# Nanobody variants against a DUF4440 domain-containing protein from Pseudomonadota

Target: MNIDEPEALASLTEASDAYEAALQDNDLDKMDQLFWDDFRTTRFGVRENLHGIAEIREFRIQRPGGAPARDNLRRTITVFGPDHGHCAIEFRYRGNGALGRQTQMWVRLDGAWRVIGAHISLLPA

Starting nanobody, numbered sequentially along the chain: EVQLVESGGGLVQAGESLRLSCAASGSLAGLRIAGWYRQPPGKQREGVAAIVKSDVTAYAESVKGRFAISKANAKNTVYLQMNSLRPEDTAVYYCKVTLGRRPYWGQGTQVTVSS

The predicted pose of the binder on its target:
Amino acid sequence: MNIDEPEALASLTEASDAYEAALQDNDLDKMDQLFWDDFRTTRFGVRENLHGIAEIREFRIQRPGGAPARDNLRRTITVFGPDHGHCAIEFRYRGNGALGRQTQMWVRLDGAWRVIGAHISLLPA
Amino acid sequence: EVQLVESGGGLVQAGESLRLSCAASGSLAGLRIAGWYRQPPGKQREGVAAIVKSDVTAYAESVKGRFAISKANAKNTVYLQMNSLRPEDTAVYYCKVTLGRRPYWGQGTQVTVSS
Repeated sequence: MNIDEPEALASLTEASDAYEAALQDNDLDKMDQLFWDDFRTTRFGVRENLHGIAEIREFRIQRPGGAPARDNLRRTITVFGPDHGHCAIEFRYRGNGALGRQTQMWVRLDGAWRVIGAHISLLPA
Repeated sequence: EVQLVESGGGLVQAGESLRLSCAASGSLAGLRIAGWYRQPPGKQREGVAAIVKSDVTAYAESVKGRFAISKANAKNTVYLQMNSLRPEDTAVYYCKVTLGRRPYWGQGTQVTVSS
């Protein structure tokens, strides 16, 4: 199994860039395109556990103003074989300075990278 | 149909540099990703460097800091700058471009690095 093969790593990095931009802009359509359209997709956030793409879509629609503004402090992307990857981000919320972390499991399905699981948590103050 | 022709290979001494070019016979306007691969003697072909449409790049660990991939869209050409060459960089180097969903491969160019 190849680790960090350049084609897979470059393409996942581009997808991760697109997701982070969509998150910053609260672009609901683009965030949805980058998530796996499946009932098995998970997103565990700071205050919620979301099971399946339908719950994730509803959560984003109901979230006024989207995610809090943040600065990404460090991003680590690793690919395993041609179609599996992990993205870890350490961040700080601009409003209150809280430190957090996001991990995402990515798979490439039919030539397109999708998040199949995400976890977002805060470090204690 | 697109044809890719690699050039710039040859015999060099360790520590020297080479620049490989990959010229496409047609437009790279639909480029999703381009890359360089190499096949060392008696080994499997391996990825060396890649560049996506947005200019994000990635490199094999063995070449990070020494090699640089770039593209010139106006010239329909992809480049690999290879600095600080080592004997283990000896291989046939292949260009690959993906336009839309279709990959195209070049025929390869030999790079030989002597000590």

All structures and binding outcomes here were predicted by computation, and none came from an experiment.

## CDR2 and the target helix

Mutating the binder's alanine 58 to leucine made the modelled interface deteriorate sharply. In the starting design, which served as the template, Ala58 nestled against the target's helical residues Pro6, Leu9 and Ala10. With leucine the nanobody could not be placed reliably, perhaps because the branched side chain fitted that spot poorly.

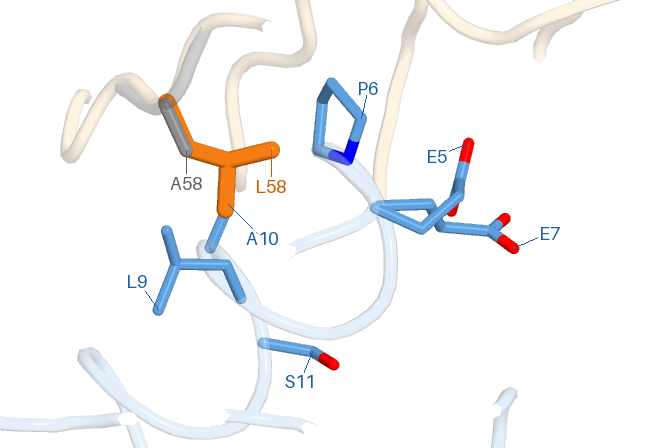
Alanine 58 to leucine, overlaid on the template's pose near Pro6, Leu9 and Ala10, with the old side chain gray, the new one orange and target residues blue. These views use one predicted model apiece and draw its polar contacts as dashes; a bond that most other predictions lack is treated as absent in the text.

Alanine 50 to tyrosine, together with valine 52 to isoleucine, ranked far lower. Ala50 had rested on the target's Pro6, and Val52 on its Ala10 and Glu14. No dependable binding mode remained, and either enlargement could have crowded the helix.

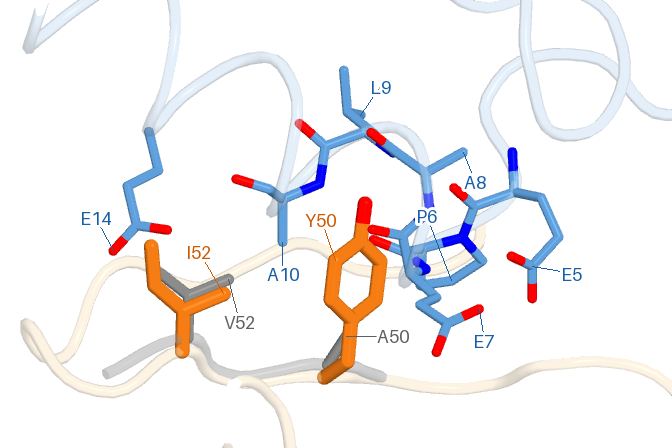
Alanine 50 to tyrosine and valine 52 to isoleucine, overlaid on the template's pose near Pro6, Ala10 and Glu14.

Valine 56 to methionine with tyrosine 59 to tryptophan was predicted to destabilize the complex greatly. Val56 had lain against the target's Thr13, while Tyr59 only grazed its Asp4 and Pro6. The variant's placement was uncertain, and the two effects could not be separated.

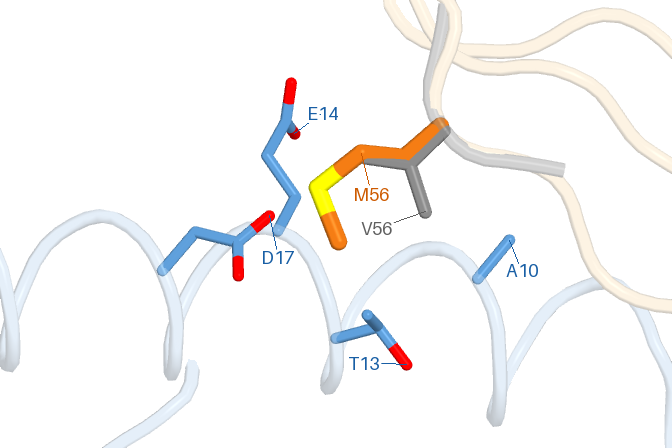
Valine 56 to methionine, overlaid on the template's pose near Thr13 and Glu14.

With alanine 58 to phenylalanine, computed binding went down. The ring kept the target's Pro6, Leu9 and Ala10 and reached Thr13, and the binder's Gly47 gained a backbone hydrogen bond to Glu5. However, Val52 lost the target's Ala10, Val56 lost Thr13, and Ser54 lost a hydrogen bond to Glu14. The ring apparently made room at its neighbours' expense.

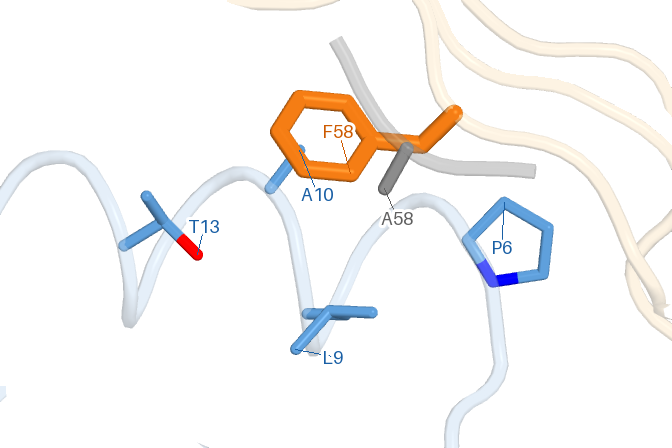
Alanine 58 to phenylalanine, with target Pro6, Leu9, Ala10 and Thr13.

## CDR1, CDR3 and the CDR2 strand

Isoleucine 33 to glutamine in CDR1, paired with threonine 98 to glycine in CDR3, was expected to reduce affinity severely. Ile33 had leaned on the target's Glu7, whereas Thr98 had no lasting target contact. The complex became ill-defined, possibly through lost nonpolar packing or a loosened CDR3.

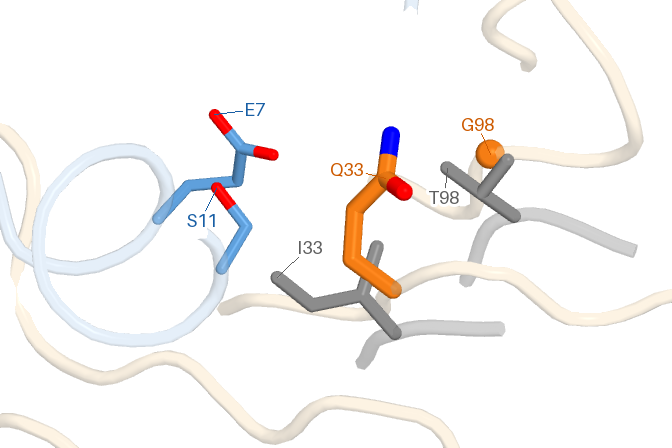
Isoleucine 33 to glutamine and threonine 98 to glycine, with target Glu7 and Ser11.

Alanine 58 to serine sent computed binding steeply down, leaving no trustworthy model of the complex. Serine adds only a hydroxyl, but burying it against the target's nonpolar Pro6, Leu9 and Ala10 was probably costly. Since serine fared worse than phenylalanine, size alone could not explain this position.

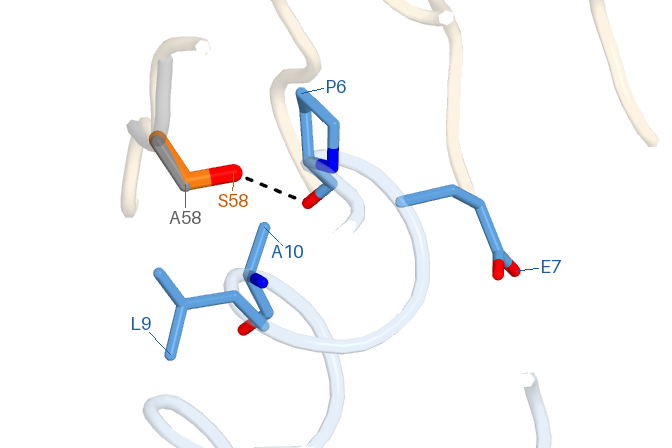
Alanine 58 to serine, with target Pro6, Leu9 and Ala10.

The variant combining valine 56 to isoleucine and alanine 58 to valine ranked far below the template. Each mutation added nonpolar bulk where the binder already met the target, at Thr13 and around Pro6 respectively. The docking became unreliable, suggesting little spare room at one or both sites.

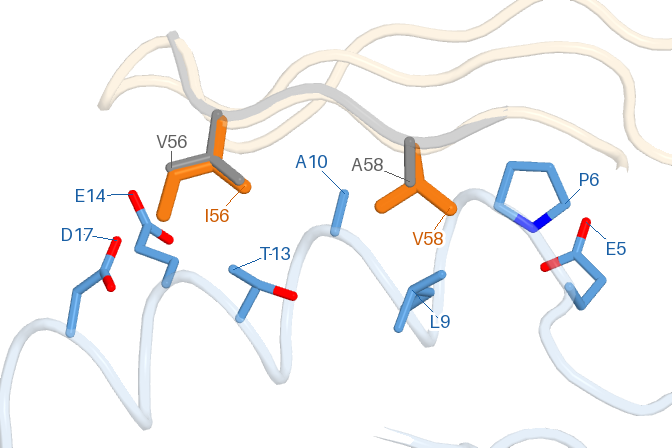
Valine 56 to isoleucine and alanine 58 to valine, overlaid on the template's pose near Pro6, Leu9, Ala10 and Thr13.

When alanine 58 to valine came with tyrosine 59 to phenylalanine, the modelled interface deteriorated badly. No clear binding mode emerged. Tyr59 had been peripheral and lost only its hydroxyl, so Val58 was the likelier cause, though it was never tried alone.

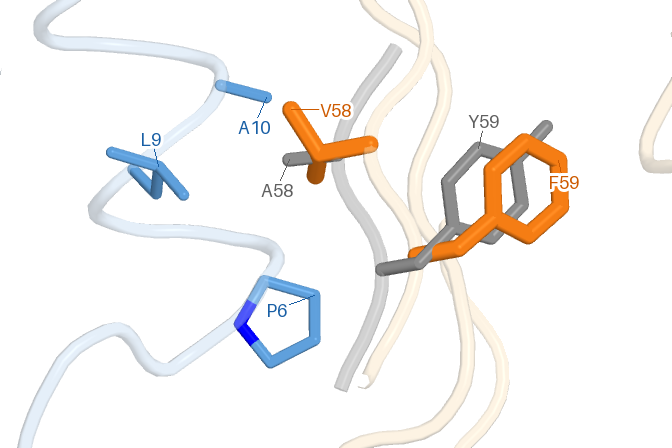
Alanine 58 to valine and tyrosine 59 to phenylalanine, with target Pro6, Leu9 and Ala10.

Valine 56 to phenylalanine was predicted to destabilize the complex strongly. Valine's contact with the target's Thr13 gave way to an unresolved arrangement, which suggested that this stretch of helix suited a compact side chain.

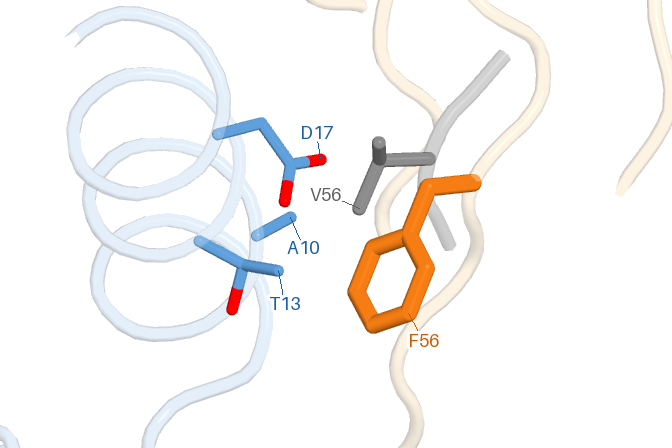
Valine 56 to phenylalanine, with target Ala10, Thr13 and Asp17.

## The CDR2 turn and neighbouring positions

Serine 54 to phenylalanine with aspartate 55 to glycine ranked higher, and this variant became the template. Ser54 had hydrogen-bonded to the target's Glu14 through backbone and side chain, whereas Phe54 merely brushed it. Position 55 made no persistent contact either way, so these contacts did not explain the gain. Glycine may have eased the turn, or removing a negative charge may have helped near an acidic surface.

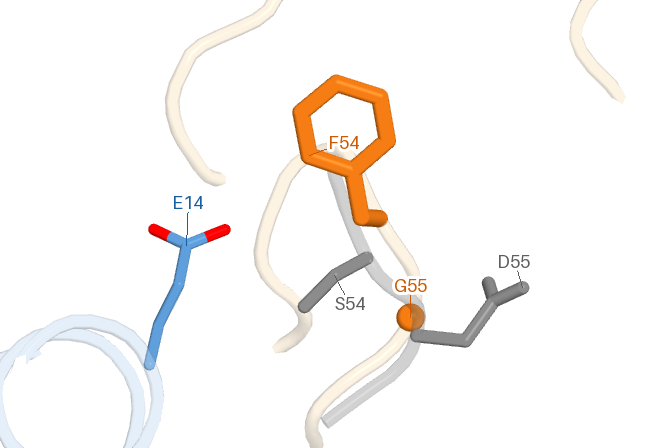
Serine 54 to phenylalanine and aspartate 55 to glycine, with target Glu14.

Computed binding went far down with isoleucine 33 to threonine plus threonine 57 to tryptophan. Ile33 had covered the target's Glu7, and Thr57 had only skimmed its Ala10. The nanobody's position became doubtful, as with the earlier polar replacement at 33, although the bulky tryptophan could also have been responsible.

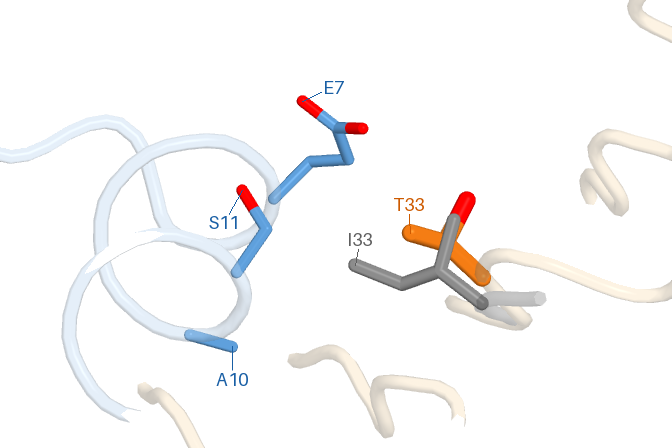
Isoleucine 33 to threonine, overlaid on the template's pose near Glu7, Ala10 and Ser11.

Alanine 50 to aspartate alongside alanine 58 to phenylalanine was expected to reduce affinity greatly. Ala50 had sat against the target's Pro6 and Glu7, and Ala58 against Pro6, Leu9 and Ala10. No credible complex formed in the model. Phe58 alone had been less damaging in the earlier template, so a carboxylate beside Glu7 plausibly added to the harm.

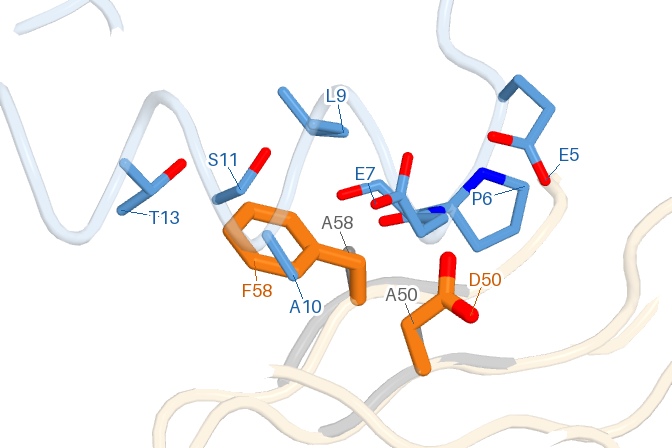
Alanine 50 to aspartate and alanine 58 to phenylalanine, overlaid on the template's pose near Pro6, Glu7, Leu9 and Ala10.

## Around the target's Glu14

Arginine 32 to histidine with valine 52 to tyrosine ranked much lower. In this template, Arg32 formed a salt bridge with the target's Glu14, and Val52 touched Ala10 and Glu14. The variant had no settled placement. Histidine is shorter and mostly neutral, and tyrosine is far larger than valine, so either could have contributed.

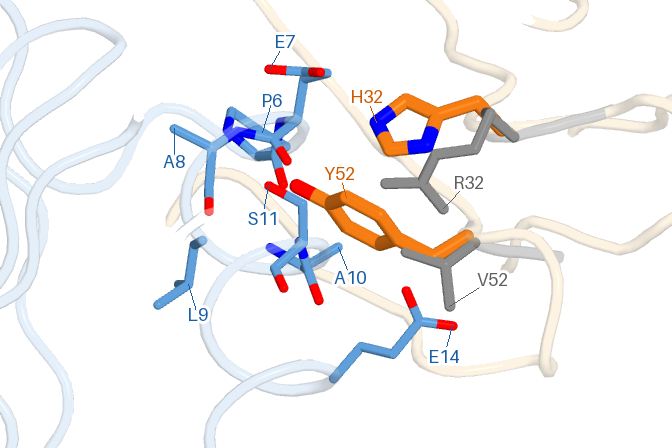
Arginine 32 to histidine and valine 52 to tyrosine, overlaid on the template's pose near Ala10 and Glu14.

On its own, arginine 32 to glutamate was predicted to destabilize the complex. The salt bridge to the target's Glu14 disappeared, and Glu32 found no regular partner, consistent with repulsion between like charges.

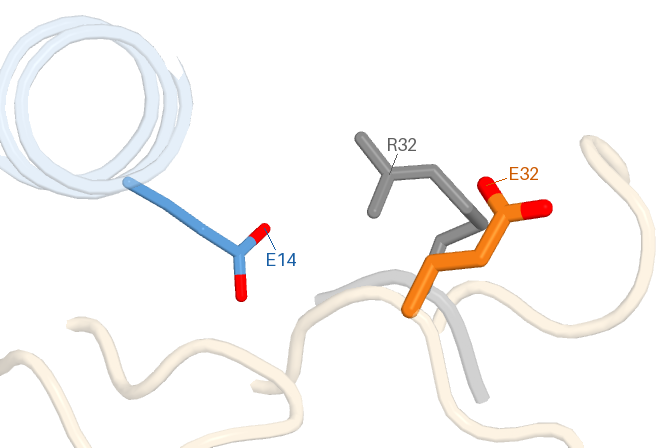
Arginine 32 to glutamate, with target Glu14.

With arginine 32 to lysine and phenylalanine 54 to asparagine, the modelled interface improved, and both mutations were carried into the template. Lys32 kept the positive charge but only lightly touched the target's Glu14. Asn54 lay against Glu14 and restored a backbone hydrogen bond to it. That may have outweighed the lost salt bridge, but neither mutation was isolated.

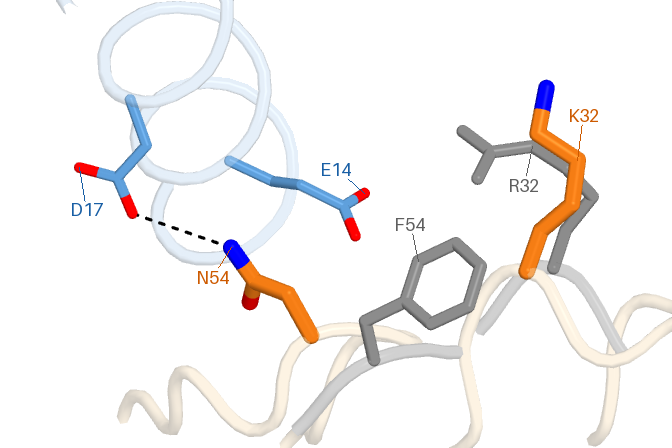
Arginine 32 to lysine and phenylalanine 54 to asparagine, with target Glu14 and Asp17.

Valine 52 to isoleucine drove computed binding sharply down. Ile52 still contacted the target's Ala10 and Glu14, but the binder's Asn54 lost its backbone hydrogen bond to Glu14. The extra carbon may have nudged the turn away from the helix.

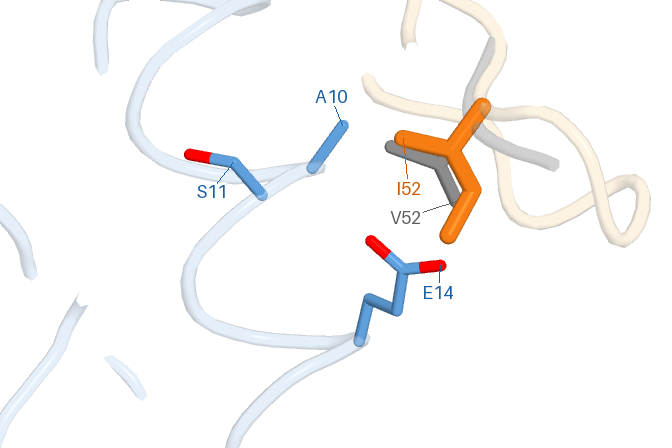
Valine 52 to isoleucine, with target Ala10, Ser11 and Glu14.

Introducing alanine 50 to arginine and asparagine 54 to arginine was expected to reduce affinity drastically. Ala50 had fitted against the target's Pro6 and Glu7, and Asn54 had bonded to Glu14. Despite charges complementary to those glutamates, the binding mode became uncertain. Crowding at 50 was a plausible cause, since position 54 had already accommodated phenylalanine.

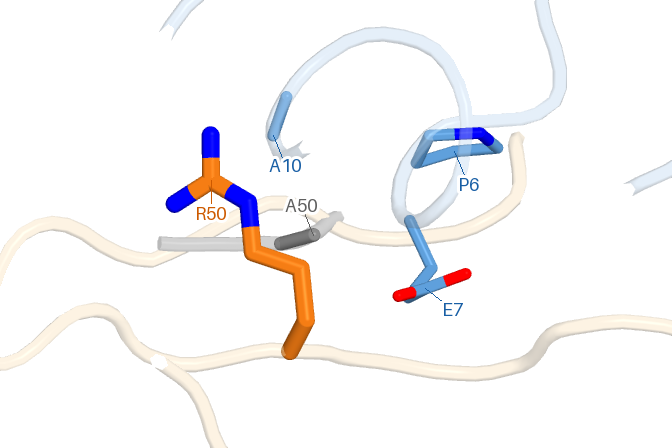
Alanine 50 to arginine, with target Pro6, Glu7 and Ala10.

Valine 52 to threonine was predicted to stabilize the complex, and it entered the template. Threonine has nearly valine's shape, with a hydroxyl in place of a methyl. It kept contact with the target's Ala10 and Glu14 while adding a hydrogen bond to Glu14. The binder's Asn54 gained a side-chain hydrogen bond to Glu14 too, and Val56 now reached Ala10 and Glu14, suggesting a more closely seated loop.

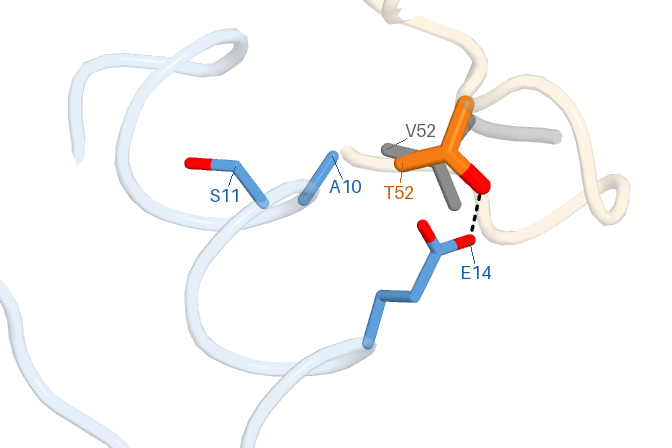
Valine 52 to threonine, with target Ala10, Ser11 and Glu14.

After threonine 52 to proline, the modelled interface deteriorated heavily. Pro52 still met the target's Ala10 and Glu14 but could not donate a hydrogen bond. Asn54 also lost its side-chain bond to Glu14, and Val56 lost Ala10. Proline's rigid backbone may have compounded the loss of the hydroxyl.

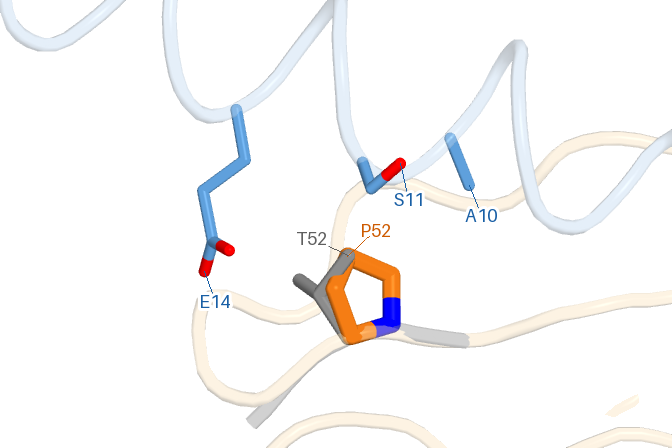
Threonine 52 to proline, with target Ala10, Ser11 and Glu14.

## What the predictions favor against this target

The best design carried arginine 32 to lysine, valine 52 to threonine, serine 54 to asparagine and aspartate 55 to glycine. It ranked far higher than the start, with a confidently modelled interface.

Final nanobody: EVQLVESGGGLVQAGESLRLSCAASGSLAGLKIAGWYRQPPGKQREGVAAITKNGVTAYAESVKGRFAISKANAKNTVYLQMNSLRPEDTAVYYCKVTLGRRPYWGQGTQVTVSS

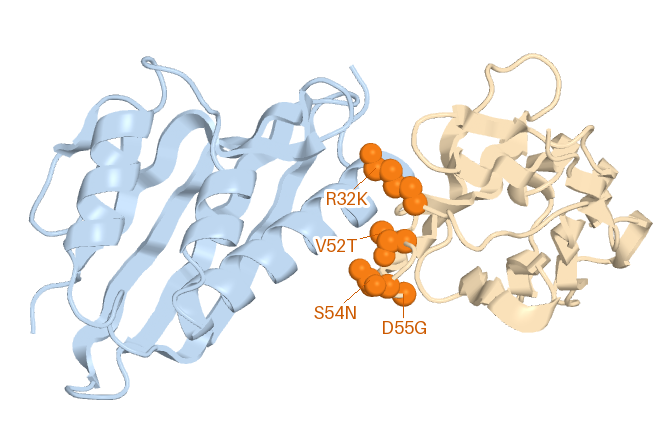
The whole final complex, with the target pale blue, the binder pale orange and the side chains that differ from the start as orange spheres.

The predictions favored compact, nonpolar binder residues along the target helix: Ala58 against Pro6, Leu9 and Ala10, Ala50 against Pro6 and Glu7, and Val56 against Ala10, Thr13 and Glu14. The larger Ile33 covered Glu7. Every variant altering these positions ranked lower, though positions 33 and 50 were changed only in pairs.

Around the target's Glu14, the models favored small hydrogen-bond donors, namely Thr52 and Asn54, with Gly55 alongside, although only threonine's benefit was isolated. A positive residue at 32 appeared preferable to an acidic one, and a salt bridge was not required. In the final model, the binder's Lys32 and Arg101 hydrogen-bonded to the backbone of the target's loop residues Gly111 and Asp110, respectively.

The predictions argued against added bulk at 50, 52, 56 or 58, a hydroxyl at 58, proline at 52, and negative charge facing the target's glutamates.